# Fitting a minibinder to the strand and helices of an enoyl-CoA hydratase

A phenylalanine perched on a loop, just ahead of three glycines, was the landmark of this site on enoyl-CoA hydratase from a Rhodospirillaceae bacterium. A short strand led up to that loop, flanked by helices rich in leucine and alanine. The binder was a 77-residue miniprotein that used mainly its first helix and first strand to meet this surface.

Target sequence: MFTLASLRKPTIAAVQGSAFGGGVGLIAACDIAVAAREAEFALTEVKLGVLPAAVGPYVVSAMGPRQATRYMLTGERFGADRAAEIGLITEVVDQGQVLPRALEFAEILKNNGPKAMAEVKNLVRYVVGHERDEALMAQTAGHIARVRASSEGREGLAAFLEKRTPNWVRK

Starting binder: DEKEEKFFEKLEKELRKFFKYEDRFGGGVTIPFIFFDEDDNEPKLAEFNTSDGEFKFFVVDKDGDLKLKRVKRKKKK

Folding the sequences together gives this model.
Amino acid sequence: MFTLASLRKPTIAAVQGSAFGGGVGLIAACDIAVAAREAEFALTEVKLGVLPAAVGPYVVSAMGPRQATRYMLTGERFGADRAAEIGLITEVVDQGQVLPRALEFAEILKNNGPKAMAEVKNLVRYVVGHERDEALMAQTAGHIARVRASSEGREGLAAFLEKRTPNWVRK
Amino acid sequence: DEKEEKFFEKLEKELRKFFKYEDRFGGGVTIPFIFFDEDDNEPKLAEFNTSDGEFKFFVVDKDGDLKLKRVKRKKKK
């Protein structure tokens, strides 16, 4: 499993320029991706007679099988606005604003419960892999209850009710 | 620390394998990405350049500024 995608805590790609092949895979493996408006992308492996096997699952997850099939087969270039439209990129910004914007996301995330964020990532992955039925609803309800009962969940609620900063936020 | 070093070594190794054909399409590509330390919830930034295989690691200081912490180079043969 790609080490970056296996991180429990959030990851943010700061796509300041164009990215191809493995670079698209790196972007797709991150949880959030900010890209420059001028950036272009392509899945160019087919032009070399190979396929993007290592990154394929992340690319398919990010943009869905329909769009992934098109771009993996054609190797065609596509722009940042198109990348955002299909789900590869979270947000498009002007050149020079990519890293500042990515750091703004990092600041927001820094103040959130770190274990809760890891469980959000687990939740999203679990839901995508399962049918939407009563069993899934029971599982997600149980998951939420366990997180709420945890020491971090209890601290978060206590801090909210006491109108103080939770203990995981750096002073 | 030692745990952090092992993580970066593993990540760098995977990235080098991942990008070994990238330079055929116009030279090096640098993609910064931000992640959080397992131990202290502090944001860190890593940067990998495909043209020279250089892996740079930055920390974000208390004022939000990037401070270069480490540069990793390709292993000798």

The structures were modelled, so every binding effect below is a prediction rather than a measurement. All substitutions were in the binder, and each mutant was built from and compared with the incumbent, the best design at that point.

## The binder's sheet and adjoining helix

The first mutant, p.Leu45Trp, enlarged a second-strand leucine that only grazed target Leu99. It showed reduced predicted binding. No reliable bound structure emerged, so the cause was uncertain, though an indole may have been too bulky for this spot.

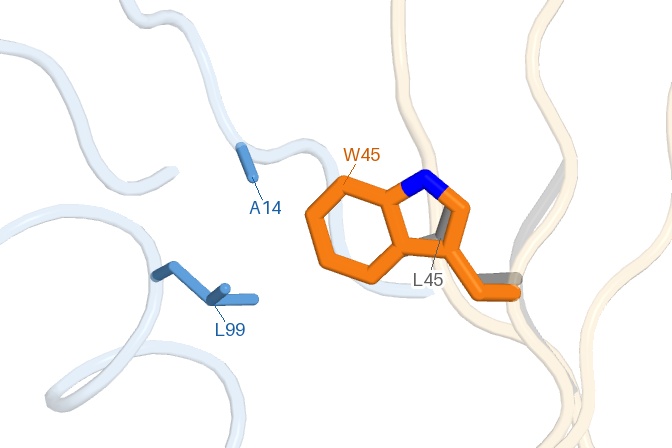
The p.Leu45Trp site near target Ala14 and Leu99, with the old side chain in gray, the new one in orange and target residues in blue. Each close-up shows one of several predicted models, with close polar atoms joined by dashes; the text follows the consensus of the predictions, so the two can differ.

Next came p.Glu14Asn, p.Ile31Asn and p.Asn41Lys together. In the binder's helix, Glu14 had hydrogen-bonded to target Thr3; in its first strand, Ile31 had rested on target Gly23 and Leu26; and in the following loop, Asn41 had bonded to the backbone of target Lys110. The mutant was predicted to associate far less readily than the incumbent and could not be placed with confidence. An amide in place of a hydrophobic isoleucine was a plausible cost, but any of the three changes could have contributed.

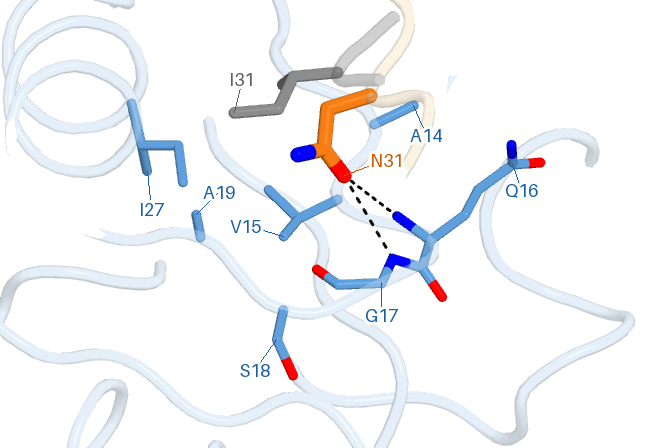
The p.Ile31Asn site with target residues Ala14 through Ala19 and Ile27.

Another mutant combined p.Phe7Thr, p.Phe33Lys and p.Pro43Val. The binder's helical Phe7 had lain against target Thr3 and Leu7, its first-strand Phe33 against target Leu4 and Leu26, and its second-strand Pro43 loosely beside target Ala106 and Lys110. The bottom line was much poorer predicted binding, with no dependable pose. Losing two aromatic rings and putting a charge among leucines probably hurt, although the effects could not be separated.

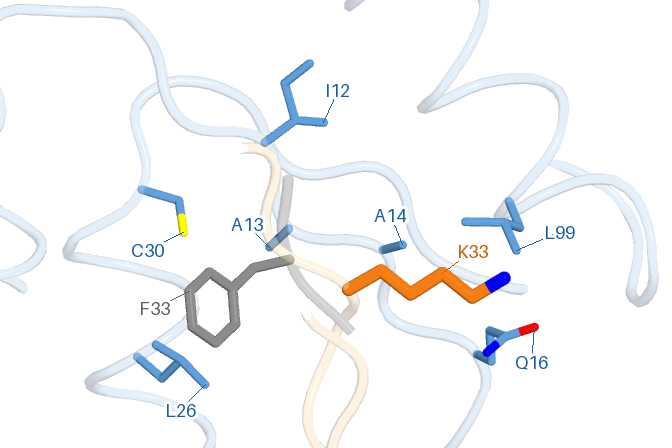
The p.Phe33Lys site, overlaid on the earlier design's pose, with target residues including Ala13, Leu26 and Cys30.

## The loop beside target Lys9

The substitution p.Glu38Tyr changed a loop residue whose backbone hydrogen-bonded to target Lys9. Against the target, this mutant was predicted to perform on par with the incumbent, and it was not kept. The tyrosine preserved the bond and reached target Leu7, while binder Leu15 settled against target Leu26. These extra contacts brought no evident advantage.

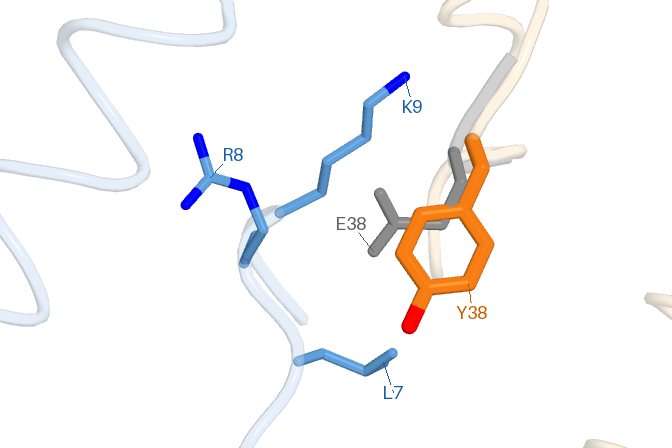
The p.Glu38Tyr site beside target Leu7, Arg8 and Lys9.

With p.Glu38Ala, the same glutamate, bonded through its backbone to target Lys9, was cut down to a methyl side chain. This mutant showed reduced computed binding and gave no trustworthy pose. A backbone contact did not explain that result. Since tyrosine had been tolerated, the negative charge seemed dispensable, and a larger side chain may simply have supported the loop better.

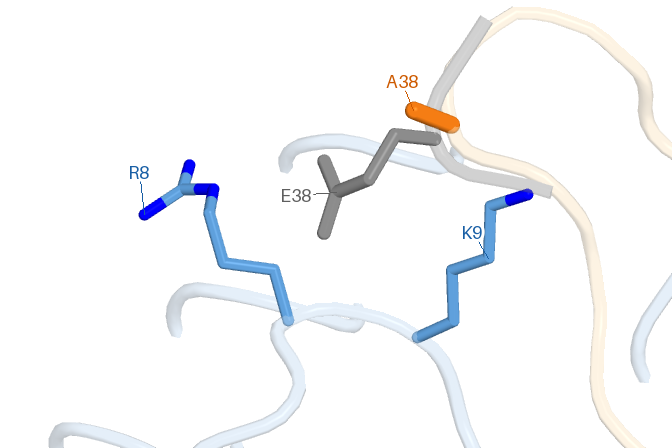
The p.Glu38Ala site beside target Arg8 and Lys9.

## The two ends of the first strand and the helix tip

Near the end of the binder's helix, p.Arg24Glu reversed the charge of a residue in glancing contact with target Leu48. The mutant was expected to associate about as readily as the incumbent, which stayed. Glutamate made fuller contact with that leucine, but the sign of the charge apparently mattered little here.

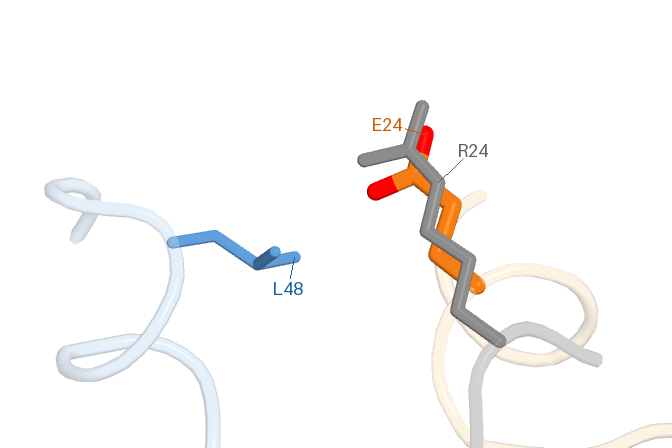
The p.Arg24Glu site next to target Leu48.

At the far end of the first strand, p.Phe36Leu replaced a ring nestled among target Lys9, Pro10, Ala106, Leu109 and Lys110. The prediction came down to much poorer binding, without a convincing complex. Lysine side chains have long hydrocarbon stems, so this pocket was greasier than its charges suggested. Leucine was hydrophobic too, but probably lacked the reach and flat face needed to fill it.

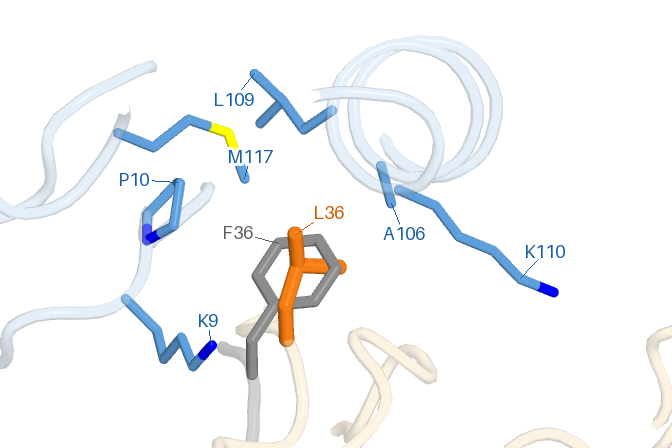
The p.Phe36Leu site among target Lys9, Pro10, Ala106, Leu109, Lys110 and Met117.

The substitutions p.Gly27Glu, p.Gly28Pro and p.Thr30Asp altered the loop after the helix and the start of the first strand, where none of the old residues had a lasting target contact. In the modelling, this mutant performed better than the incumbent and replaced it, so all three were carried forward.

Binder Glu27 now lay against target Phe20, the landmark ring, and formed a salt bridge with target Arg77. Binder Pro28 brushed target Ser18, while binder Asp30 had no steady partner. Elsewhere, binder Ile31 and Val60 gained contacts with target Val15 and Leu103, respectively. The new ion pair and a stiffer loop were both reasonable explanations, but no mutant isolated either.

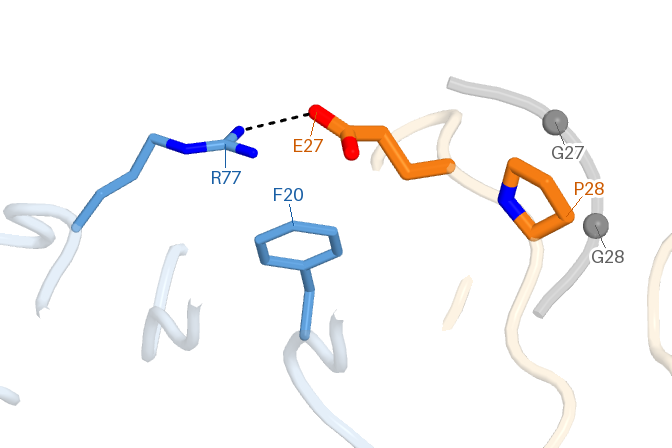
The p.Gly27Glu and p.Gly28Pro sites with target Phe20 and Arg77.

On that background came p.Phe25Glu, p.Phe36Ala and p.Glu38Tyr. At the helix tip, binder Phe25 had touched target Thr44 and Leu48; binder Phe36 had occupied the pocket by target Pro10 and Leu109; and binder Glu38 had bonded to target Lys9. The mutant showed sharply reduced predicted binding and no reliable placement. The alanine was the leading suspect, because leucine alone at that position had been very costly, whereas the tyrosine had been neutral on the starting design. The new glutamate's share remained unknown.

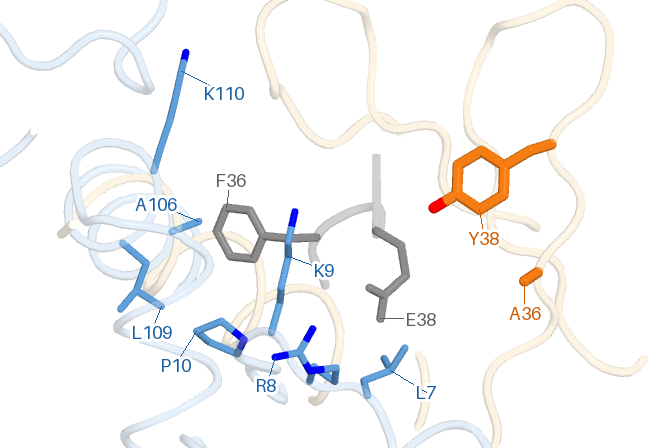
The p.Phe36Ala and p.Glu38Tyr sites, overlaid on the earlier design's pose, with target residues including Leu7, Lys9, Pro10 and Leu109.

The single substitution p.Phe25Arg put a charged side chain where the ring had met target Thr44 and Leu48. This mutant was predicted to associate as readily as the incumbent and was not retained. Arginine kept both contacts, and binder Leu11 picked up target Thr3. Arginine's long stem could presumably stand in for the ring.

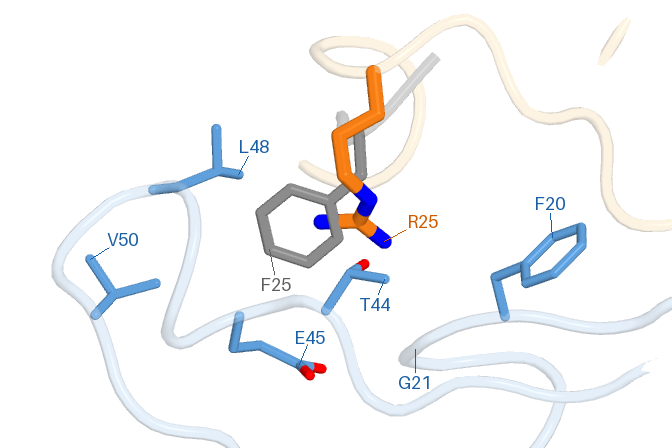
The p.Phe25Arg site with target residues including Phe20, Thr44, Glu45 and Leu48.

## The hydrophobic face and its rim

In the middle of the first strand, p.Phe33Met exchanged the ring touching target Leu4 and Leu26 for a flexible thioether. The upshot was essentially unaffected predicted binding, and the incumbent stayed. Methionine contacted target Leu26 and Cys30, while the backbone bond from binder Glu38 to target Lys9 disappeared. A sizeable nonpolar side chain appeared sufficient here.

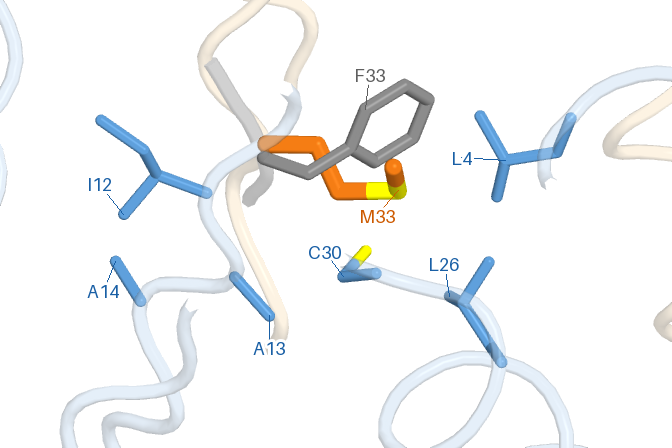
The p.Phe33Met site with target residues including Leu4, Leu26 and Cys30.

With p.Phe36Ile, a branched aliphatic residue replaced the ring held between the target's Lys9–Pro10 loop and its helix bearing Ala106, Leu109 and Lys110. The mutant was computed to perform far worse than the incumbent, and its pose was unresolved. Isoleucine generally suits strands, so the result again suggested that the pocket's shape mattered.

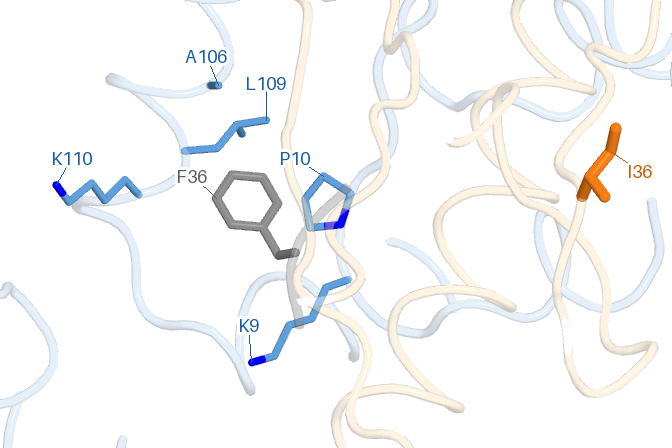
The p.Phe36Ile site, overlaid on the earlier design's pose, among target Lys9, Pro10, Ala106, Leu109 and Lys110.

Back in the helix, p.Leu15Lys changed a leucine that only skimmed target Met1 and Leu26. This mutant showed greatly reduced predicted binding, with no credible bound arrangement. Such light contacts did not account for so large an effect. The lysine may have brought charge into a nonpolar seam or disturbed the packing of the binder's own helix and sheet.

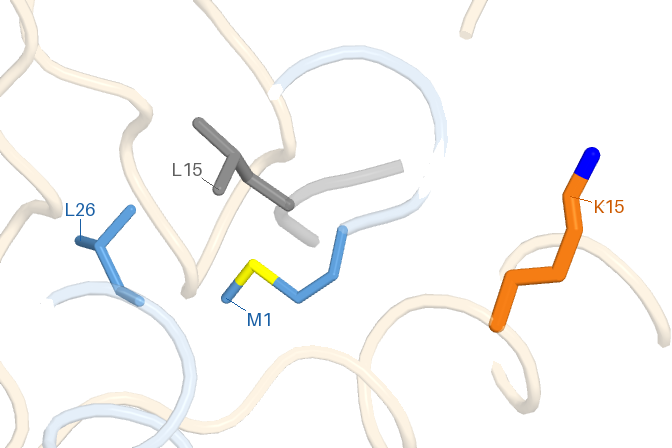
The p.Leu15Lys site, overlaid on the earlier design's pose, near target Met1 and Leu26.

The next mutant carried p.Phe25His, p.Phe35Leu and p.Asn41Phe. Binder Phe25 had rested on target Thr44 and Leu48, and binder Phe35, in the first strand, had lightly touched target Leu7, Pro10 and Thr11. Binder Asn41 had leaned on target Lys110 and hydrogen-bonded to the target backbone there and at Asn112. The mutant was predicted to associate far less readily than the incumbent and had no well-defined pose. Phenylalanine could not replace asparagine's side-chain hydrogen bonds, which offered one explanation without clearing the other substitutions.

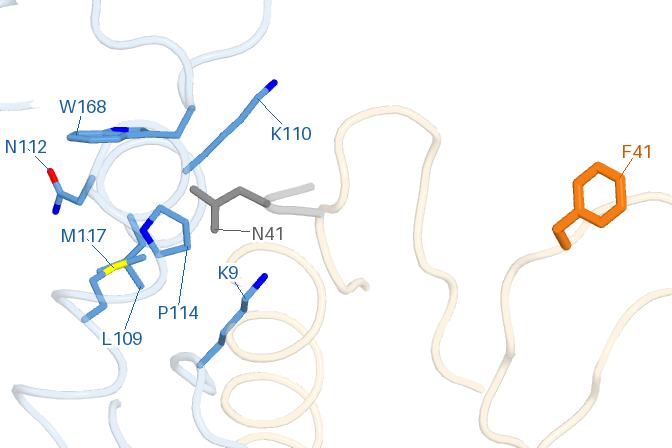
The p.Asn41Phe site, overlaid on the earlier design's pose, with target residues including Lys9, Lys110, Asn112 and Pro114.

## The paired strands and their flanks

The substitution p.Pro32Ser changed a first-strand proline that both sat against target Ala14 and shared a backbone hydrogen bond with it. The bottom line was greatly improved predicted binding, and this mutant became the incumbent.

Serine kept the backbone bond but gave up the packing. Binder Asp30 now contacted target Gln16 and paired with its backbone, and binder Leu11 met target Leu4. Meanwhile, binder Phe19, Phe25 and Ile31 lost contacts with target Gly22, Leu48 and Gly23, respectively. Proline lacks a backbone NH and restricts the chain's angles, so removing it probably let the strand pair more regularly and over a longer stretch. Whether serine itself was special went untested.

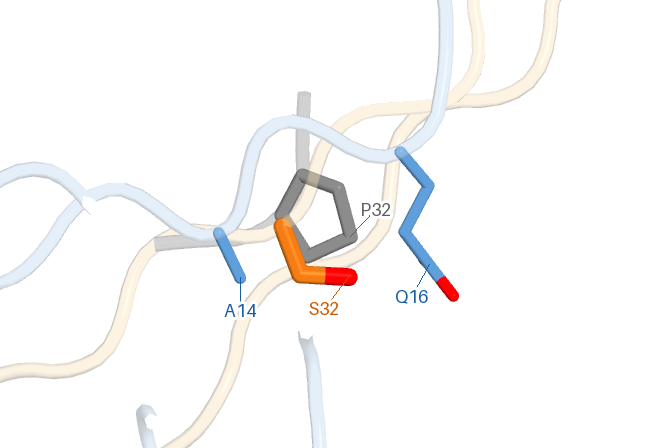
The p.Pro32Ser site alongside target Ala14 and Gln16.

On the serine-containing incumbent, p.Phe36His placed an imidazole where the phenyl ring had contacted target Lys9, Pro10, Ala106, Leu109 and Lys110. Against the target, the mutant was predicted to perform far worse than the incumbent, and no secure pose was found. Histidine is flat and aromatic but also smaller and more polar, which suggested that this pocket needed size and hydrophobicity as well as a ring.

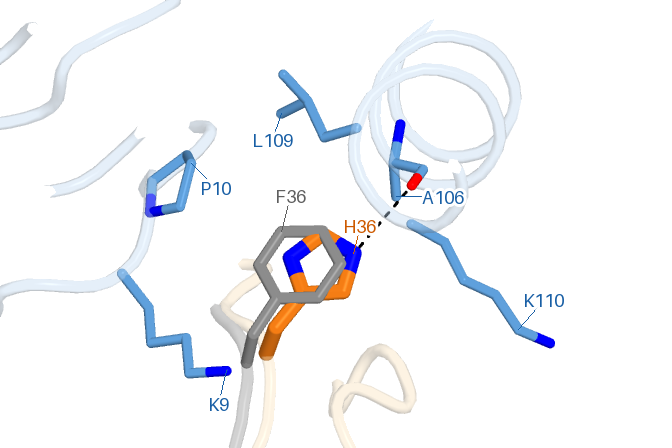
The p.Phe36His site among target Lys9, Pro10, Ala106, Leu109 and Lys110.

With p.Ile31Ala, a first-strand side chain seated against target Val15 and Ile27 was shortened. The mutant showed reduced modelled binding. Alanine made only faint contact with target Ala14, Val15 and Gln16 and no longer reached target Ile27. It likely left hydrophobic space unfilled, and its weaker preference for strands may have added to the cost.

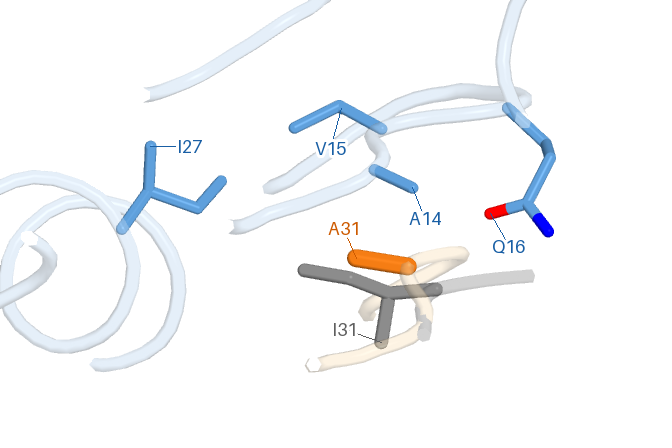
The p.Ile31Ala site with target Ala14, Val15, Gln16 and Ile27.

Early in the binder's helix, p.Phe7Trp enlarged the ring lying on target Thr3 and Leu7. This mutant was expected to associate less readily than the incumbent. Tryptophan touched the same two residues, so the contacts did not explain the decline; its extra bulk found no new partner.

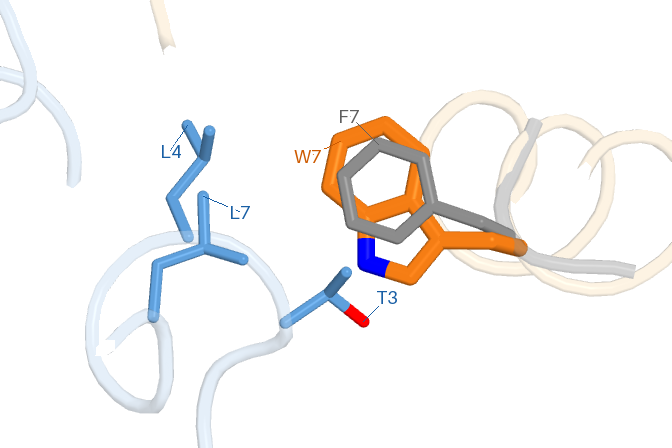
The p.Phe7Trp site with target Thr3, Leu4 and Leu7.

## The interface as a whole

The best design overall carried p.Gly27Glu, p.Gly28Pro, p.Thr30Asp and p.Pro32Ser. Its predicted binding was far better than that of the starting binder, and its interface was modelled with confidence.

Final binder: DEKEEKFFEKLEKELRKFFKYEDRFGEPVDISFIFFDEDDNEPKLAEFNTSDGEFKFFVVDKDGDLKLKRVKRKKKK

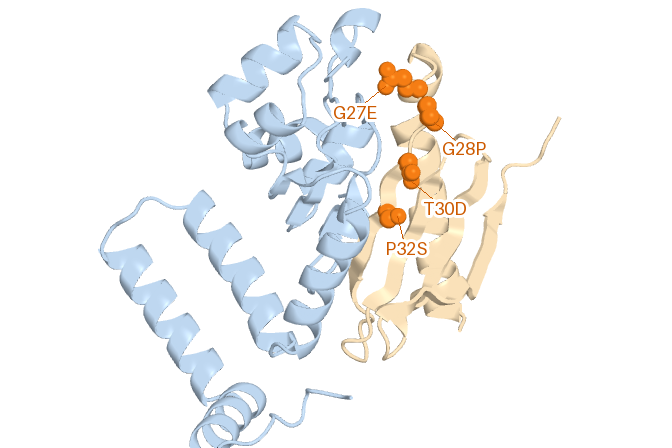
The whole final complex, with the target in pale blue, the binder in pale orange and side chains that differ from the start as orange spheres.

The predictions favored a proline-free binder strand paired with the target's backbone, with binder Asp30 meeting target Gln16 and Gly17, binder Ser32 meeting target Ala14, and binder Ile34 meeting target Ile12. Along that binder strand they favored substantial hydrophobic side chains: isoleucine over alanine at 31, phenylalanine or methionine at 33, and above all phenylalanine at 36, where leucine, isoleucine and histidine each fell far short.

Around the strand, the favored design placed binder Glu27 by target Phe20 and Arg77 and kept binder Asn41 bonded to the target backbone at Lys110 and Asn112. Its helix presented Phe7, Leu11, Phe18 and Phe19 to a largely nonpolar surface, with binder Glu14 hydrogen-bonding to target Thr3, although most of these residues were never tested alone. The binder had some latitude at positions 24 and 25, which accepted glutamate and arginine respectively, and at 38, which accepted tyrosine. The predictions argued against lysine in place of binder Leu15, alanine at binder positions 31 or 38, and tryptophan at binder positions 7 or 45.